# Nanobody design against a RidA family protein

Target, a RidA family protein: MPGQVRSVVNTKSAPEPVQAYSQAVRVSGGSLLFVSGQVAADLNGAVVGVGDAAAQTKRVLANIQAILASQGAAMTDVIEFTTYLVGRESVAGYMAGRSEVFPEMYPDGDFPTNTVLVISGLAREDFLVEISAIAALP

Starting nanobody (both chains numbered sequentially): QVQLQESGGGLVQAGGSLRLSCAASGNILSFRNMGWYRQAPGKEREFVAAIIREDFIAYADSVKGRFTISRDNAKNTVYLQMNSLKPEDTAVYYCASLSRRYWGQGTQVTVSS

A model of the two together, with the target as the first chain:
Amino acid sequence: MPGQVRSVVNTKSAPEPVQAYSQAVRVSGGSLLFVSGQVAADLNGAVVGVGDAAAQTKRVLANIQAILASQGAAMTDVIEFTTYLVGRESVAGYMAGRSEVFPEMYPDGDFPTNTVLVISGLAREDFLVEISAIAALP
Amino acid sequence: QVQLQESGGGLVQAGGSLRLSCAASGNILSFRNMGWYRQAPGKEREFVAAIIREDFIAYADSVKGRFTISRDNAKNTVYLQMNSLKPEDTAVYYCASLSRRYWGQGTQVTVSS
Repeated sequence: MPGQVRSVVNTKSAPEPVQAYSQAVRVSGGSLLFVSGQVAADLNGAVVGVGDAAAQTKRVLANIQAILASQGAAMTDVIEFTTYLVGRESVAGYMAGRSEVFPEMYPDGDFPTNTVLVISGLAREDFLVEISAIAALP
Repeated sequence: QVQLQESGGGLVQAGGSLRLSCAASGNILSFRNMGWYRQAPGKEREFVAAIIREDFIAYADSVKGRFTISRDNAKNTVYLQMNSLKPEDTAVYYCASLSRRYWGQGTQVTVSS
């Protein structure tokens, strides 16, 4: 039996979301899974999609999805993303990559919260996208 | 939208093998991220294996090394090859999208000792 309730908050007393995120997500009960920031690396550690923020975004989200699946969780259990993009030029690619995969991951549009930051670099120069997540499990 | 149909379950002795199939129809996008789950009587449904897009596969620790998930894109079919079966693998096996929005009806796997 699930021991945790996850609900999306949407209030007209704050600005409406303009992208694929929720104003807030309320969670009670259950357990939390903290997913370390994922980069666009394959299982051997090689960079996927060098110079291609859209390809990197899709790989990062797939890595998160795999970690969640190993725990019996789905992307719909994520309550928060924190998104780090190297350089302003990566924003368009991130949006495009996200738009390609989010409809399948969030078929009802119940998105987690998300903070998107433009930064000067990640731990390795070829990585353009890093995303961490917190998920709520029953 | 998406319809999932499992097959290949049955009764098998411990140490034996079965191959489950999950035929998917409808939106091809939903087929790209698929998984197998199982539910034993009186227990919660649990994750077994996932295939994510073209190149990423994950397994529950309890089945790693014994089960193999694969996909035939031409047939829109996901497979679960189950080797070295144990009585504790006895369950109804479900294929599902990883969003958990779409589920098959399940196929019974029974492993006798």

All structures and binding effects here, however plausible, were computed rather than measured.

## Trial 1: S to M at position 30, N to S at position 33

These CDR1 residues had no assignable contacts, since the starting nanobody lacked a reliable pose. With both substituted, computed binding went up, and this design became the baseline, the best so far. M30 lay against target P103, E104 and P107, and the S33 backbone hydrogen-bonded to E104. Methionine plausibly suited the nonpolar proline rings.

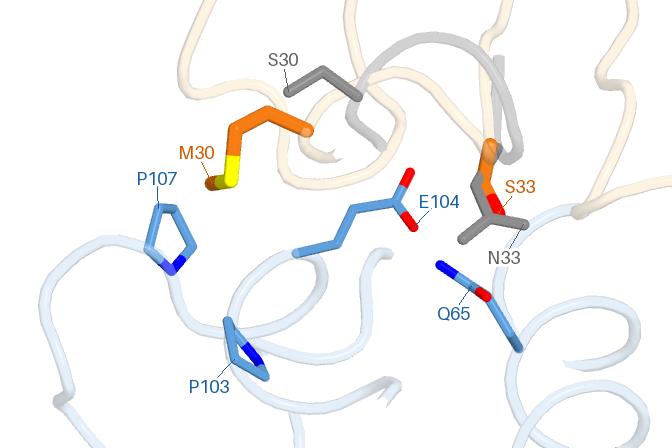
Substitutions S to M at 30 and N to S at 33 (old side chains gray, new orange) near target Q65, P103, E104 and P107 (blue). Each close-up shows one of several predicted models, with close polar atoms joined by dashes; only those that persist from model to model count as bonds in the text.

## Trial 2: F to N at position 31, S to E at position 33, F to R at position 56

In CDR1, F31 grazed target E104 and S33 hydrogen-bonded to it; in CDR2, F56 covered target R59, A62, N63 and A66. The variant was predicted to bind far worse and had no dependable pose. Like charges, beside target E104 and R59, may have contributed.

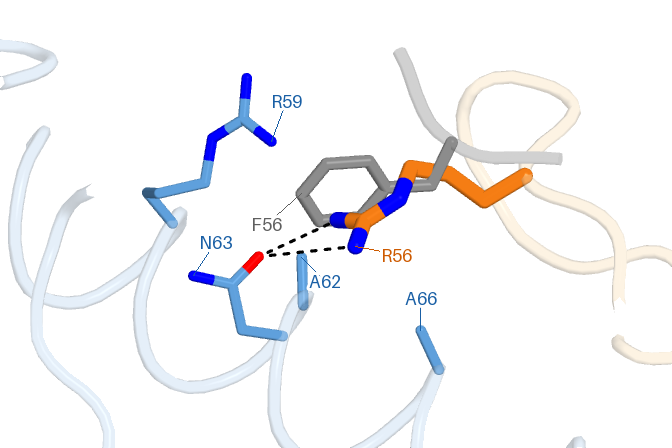
F to R at 56, with target R59, A62, N63 and A66.

## Trial 3: S to N at position 33

This substitution restored the starting residue where the S33 backbone bonded to target E104. Computed binding went down, and the pose became uncertain. Serine therefore mattered even with M30 present, perhaps because it is small.

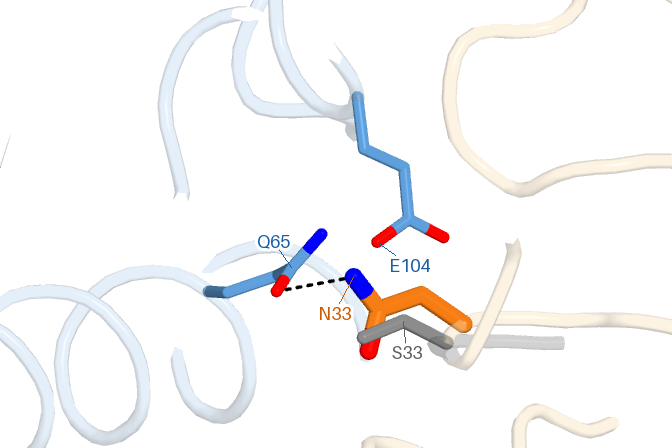
S to N at 33, with target Q65 and E104.

## Trial 4: F to V at position 31

F31 made only marginal contact with target E104. Valine was computed to be favorable and joined the baseline. It touched E104 just as lightly, so the contacts did not explain the gain.

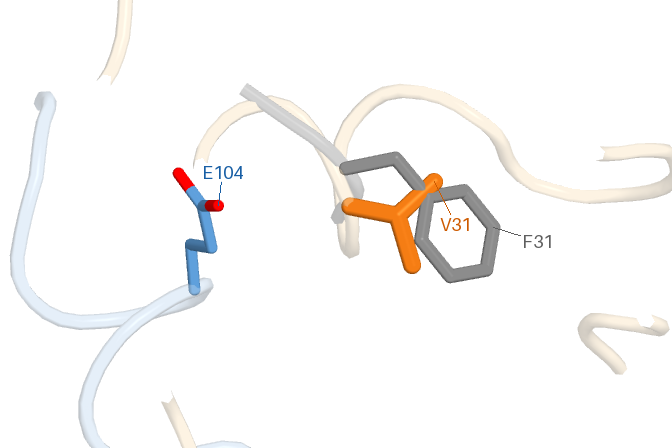
F to V at 31, with target E104.

## Trial 5: V to Y at position 31, S to Y at position 33, R to Y at position 100

V31 and S33 met target E104. R100, in CDR3, hydrogen-bonded to the target's G72 backbone, rested on A73 and A74, and formed a salt bridge with D77. The three tyrosines were computed to be strongly unfavorable, leaving no credible pose. Their combined bulk may have crowded the interface.

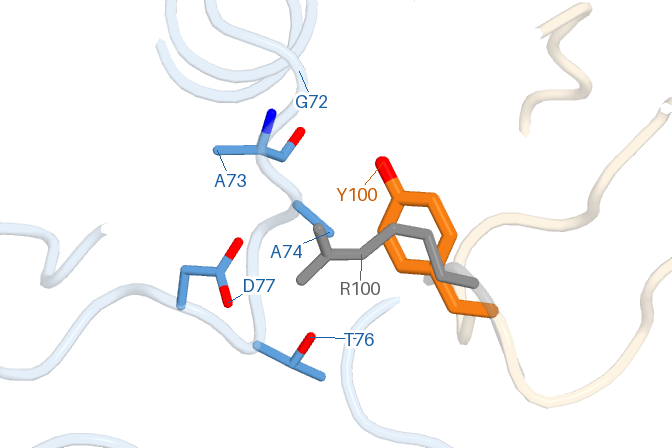
R to Y at 100, overlaid on the baseline pose, with target G72, A73, A74, T76 and D77.

## Trial 6: L to D at position 29

L29, in CDR1, brushed target E104. Computed binding was essentially unchanged, and leucine stayed. Aspartate also made little contact, suggesting a peripheral position.

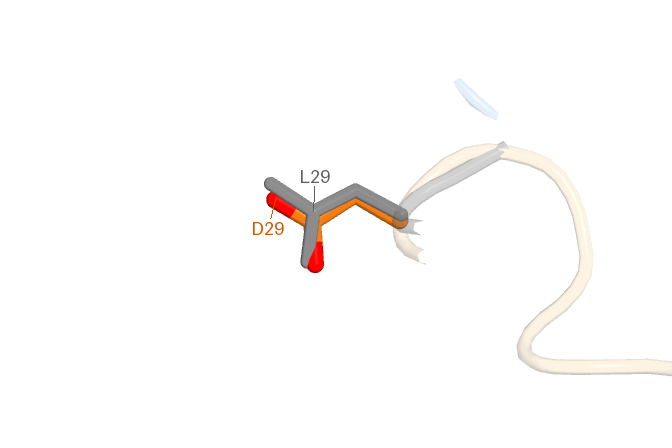
L to D at 29, with no target residue near enough to draw.

## Trial 7: S to N at position 33

The baseline, now carrying V31, still had the backbone bond from S33 to target E104. Asparagine was again predicted to bind worse. N33 kept that bond and added hydrogen bonds and packing with target Q65 and E104, but binder R53 lost its salt bridges to target E100 and E104 and its contact with V101. The larger side chain may have disturbed its surroundings.

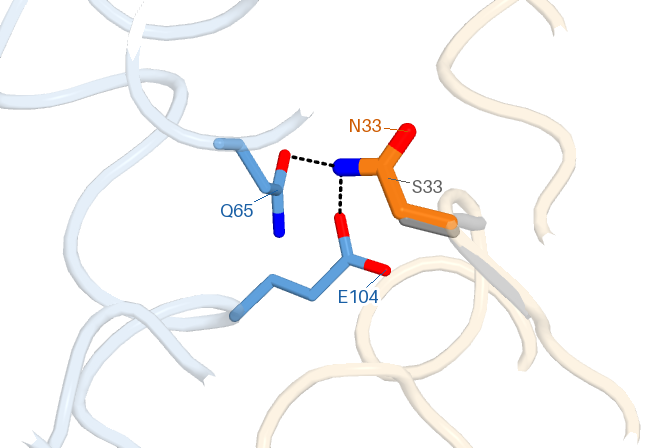
S to N at 33 in the V31 background, with target Q65 and E104.

## Trial 8: L to I at position 98

L98, in CDR3, rested on target Q65. Moving the side chain's branch point sent computed binding down. I98 still met Q65, while binder D55 gained a salt bridge to target R59 and F56 packed against it, so the contacts gave no clear reason.

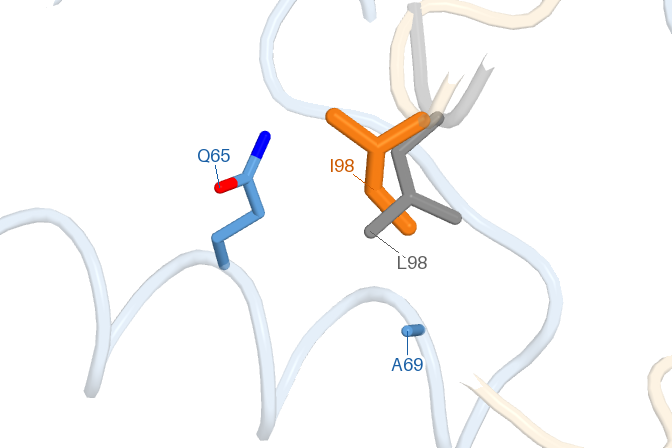
L to I at 98, with target Q65 and A69.

## Trial 9: A to V at position 58

A58, in CDR2, scarcely reached target A66. Computed binding went up with valine, which was carried forward. V58 sat against target A66 and S70, and binder F56 gained contact with target R59. The extra methyl groups probably filled space over the helix's small side chains.

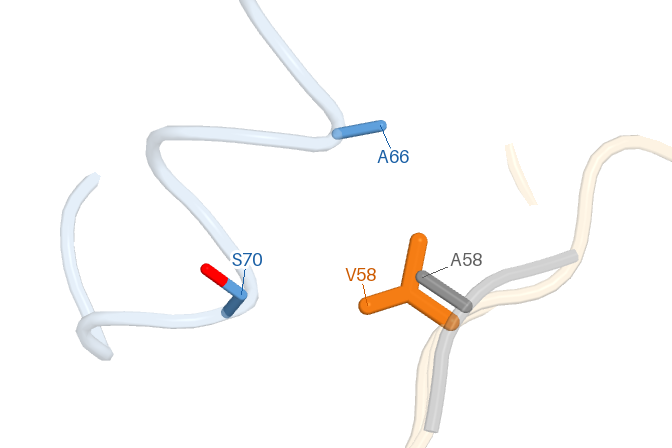
A to V at 58, with target A66 and S70.

## Trial 10: L to H at position 29, R to L at position 53, S to R at position 99

L29 skimmed target E104. R53, in CDR2, formed salt bridges with target E100 and E104 and leaned on V101; S99, in CDR3, lay on target P107. Together the substitutions were predicted to bind much worse.

The pose shifted, with H29 and L53 making only glancing contacts and R99 hydrogen-bonding to target M75, T76 and E104. Binder R32, S33 and Y37 found new polar partners, but R32 and S33 lost their backbone bonds to target E104, and M30 left target P103. The new contacts apparently could not replace that arrangement.

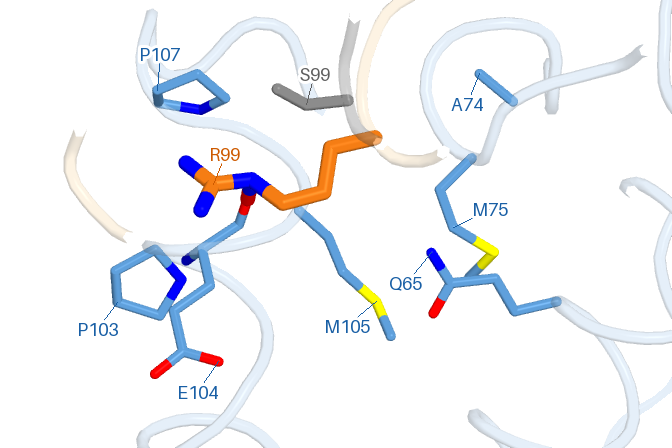
S to R at 99, with target Q65, A74, M75, P103, E104, M105 and P107.

## Trial 11: V to F at position 31, I to L at position 52, V to N at position 58

V31 grazed target E104, while in CDR2, I52 packed against target Q65 and A66, and V58 against A66 and S70. Computed binding went down sharply, and no reliable pose remained. Two earlier gains had been removed and the helix contact reshaped, so the cost could have been shared.

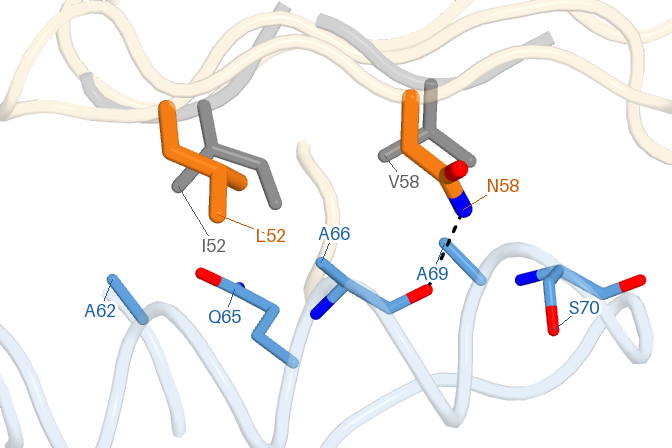
I to L at 52 and V to N at 58, with target A62, Q65, A66, A69 and S70.

## Trial 12: V to P at position 31

V31 lay at the edge of target E104. Proline was computed to be unfavorable. It still grazed E104, but binder M30 lost target P103, E104 and P107, and binder R53 approached the like-charged target K58. Proline's constrained backbone probably redirected CDR1.

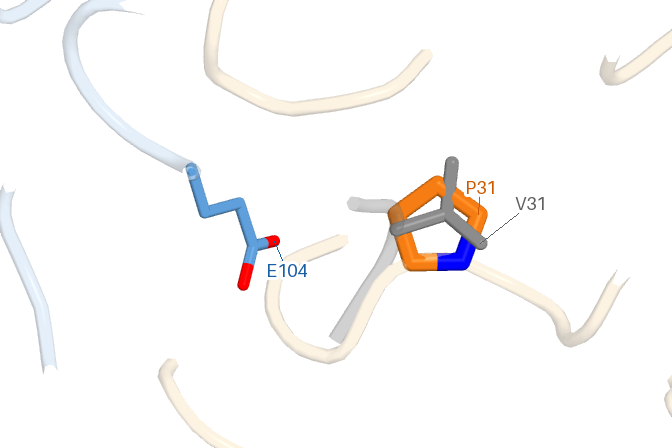
V to P at 31, with target E104.

## Trial 13: I to W at position 52

I52 sat on target Q65 and A66. With tryptophan, the nanobody was predicted to bind far worse and could not be placed with confidence. The double ring was probably too large to fit against the helix.

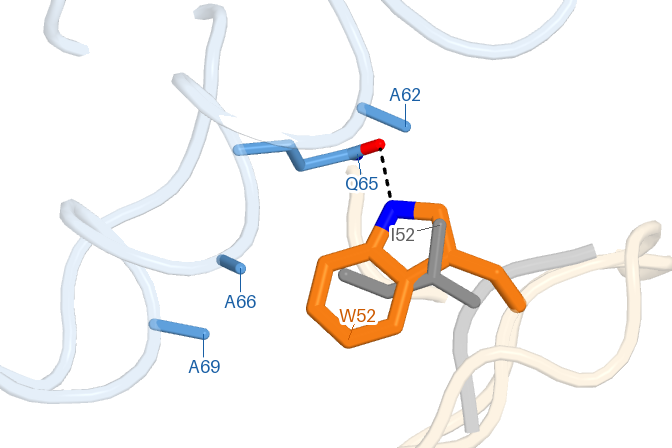
I to W at 52, with target A62, Q65, A66 and A69.

## Trial 14: I to T at position 52

This substitution put a smaller, polar residue where I52 met target Q65 and A66. Computed binding went down. T52 only just reached Q65; binder E54 gained contact with target A62, and R53 lost its bridge to target E100. The site seemed to need isoleucine's size and nonpolar surface.

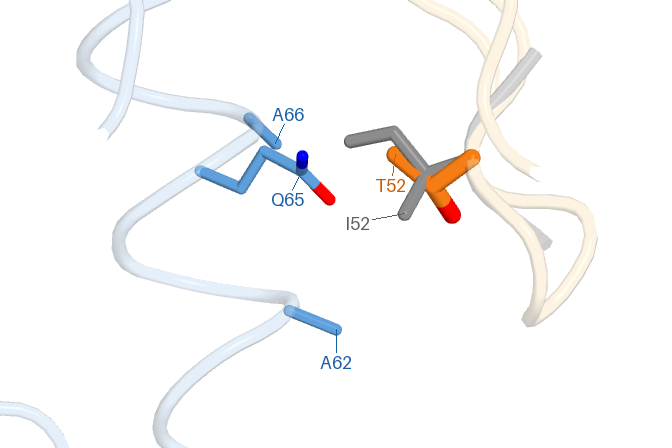
I to T at 52, with target A62, Q65 and A66.

## Trial 15: R to V at position 101

Binder R101, in CDR3, lay along target P107 and D108, forming a salt bridge with D108. Valine was computed to be unfavorable. It retained only P107, and binder framework residue F47 lost target G72. The missing charge pair was the likeliest cause.

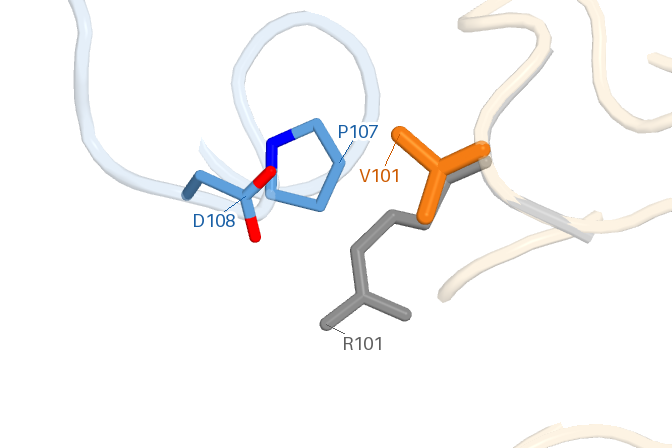
R to V at 101, with target P107 and D108.

## Trial 16: F to K at position 56, S to F at position 99

F56 covered target L43, R59, A62, N63 and A66, and S99 touched target P107. Computed binding went down steeply, with no trustworthy pose. Lysine may have repelled R59, or phenylalanine may have overfilled serine's place.

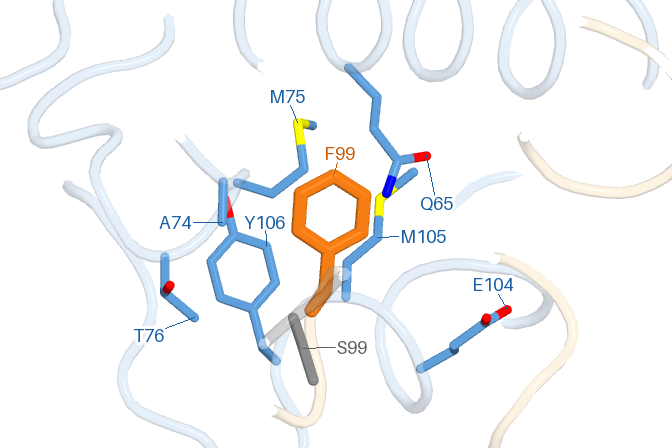
S to F at 99, overlaid on the baseline pose, with target Q65, A74, M75, T76, E104, M105 and Y106.

## Trial 17: F to I at position 56, I to T at position 57, R to Q at position 100

F56 covered the same patch, and its CDR2 neighbor I57 had no consistent target contact. Binder R100 engaged the target's G72 backbone, A74 and D77. The combination was predicted to bind better and became the baseline.

I56 packed only against target R59, and T57 remained without a steady partner. Q100 kept the G72 hydrogen bond and A74 contact but not the D77 salt bridge, and binder R53 lost target E100 and V101. Those interactions were apparently dispensable here. The contacts did not explain the gain, and no single substitution could be credited.

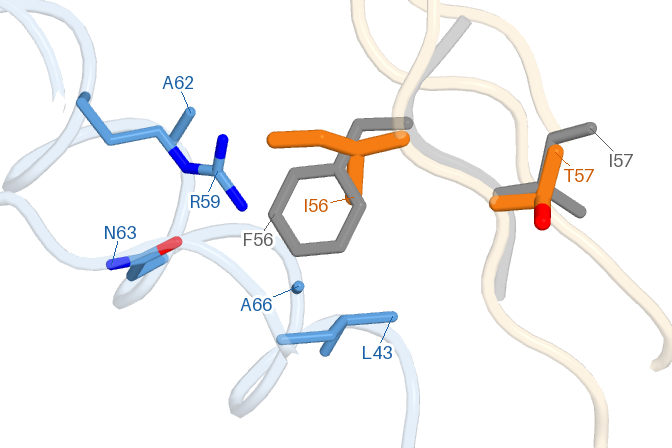
F to I at 56 and I to T at 57, with target L43, R59, A62, N63 and A66.

## Final design

The best design overall came from trial 17: QVQLQESGGGLVQAGGSLRLSCAASGNILMVRSMGWYRQAPGKEREFVAAIIREDITVYADSVKGRFTISRDNAKNTVYLQMNSLKPEDTAVYYCASLSQRYWGQGTQVTVSS

It carried the substitutions from trials 1, 4, 9 and 17, had a confidently modelled interface, and was predicted to bind far better than the start.

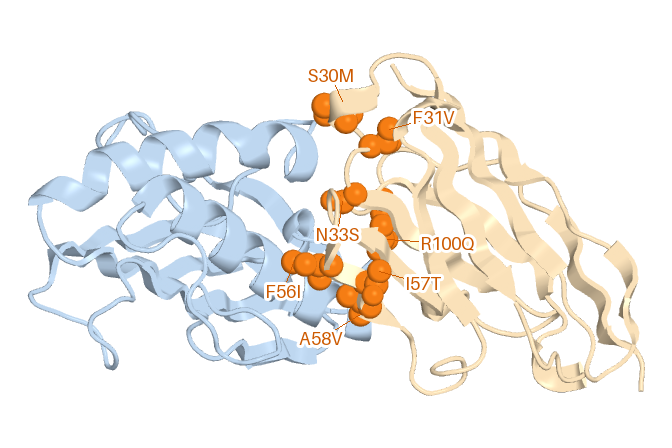
The final complex, with the target pale blue, the binder pale orange and side chains differing from the start as orange spheres.

## What the predictions favored

Along the target helix from R59 to S70, the predictions favored medium-sized nonpolar side chains: binder I52, I56, V58 and L98, supported by F47. Shape mattered, since tryptophan or threonine at 52 and isoleucine at 98 each lowered computed binding.

Around target P103 to D108, they favored M30 against the prolines, backbone hydrogen bonds from R32 and S33 to E104, and a long, positive side chain at 101 for D108. Small serines suited 33 and 99, and valine beat phenylalanine and proline at 31. At binder position 100, either arginine or glutamine could bond to the target's G72 backbone.

Positive charge at 56 and bulk at 33 or 99 looked worth avoiding, although that evidence came largely from combined substitutions. Extra contacts alone did not ensure better predicted binding, particularly when they displaced CDR1's existing hold on the target.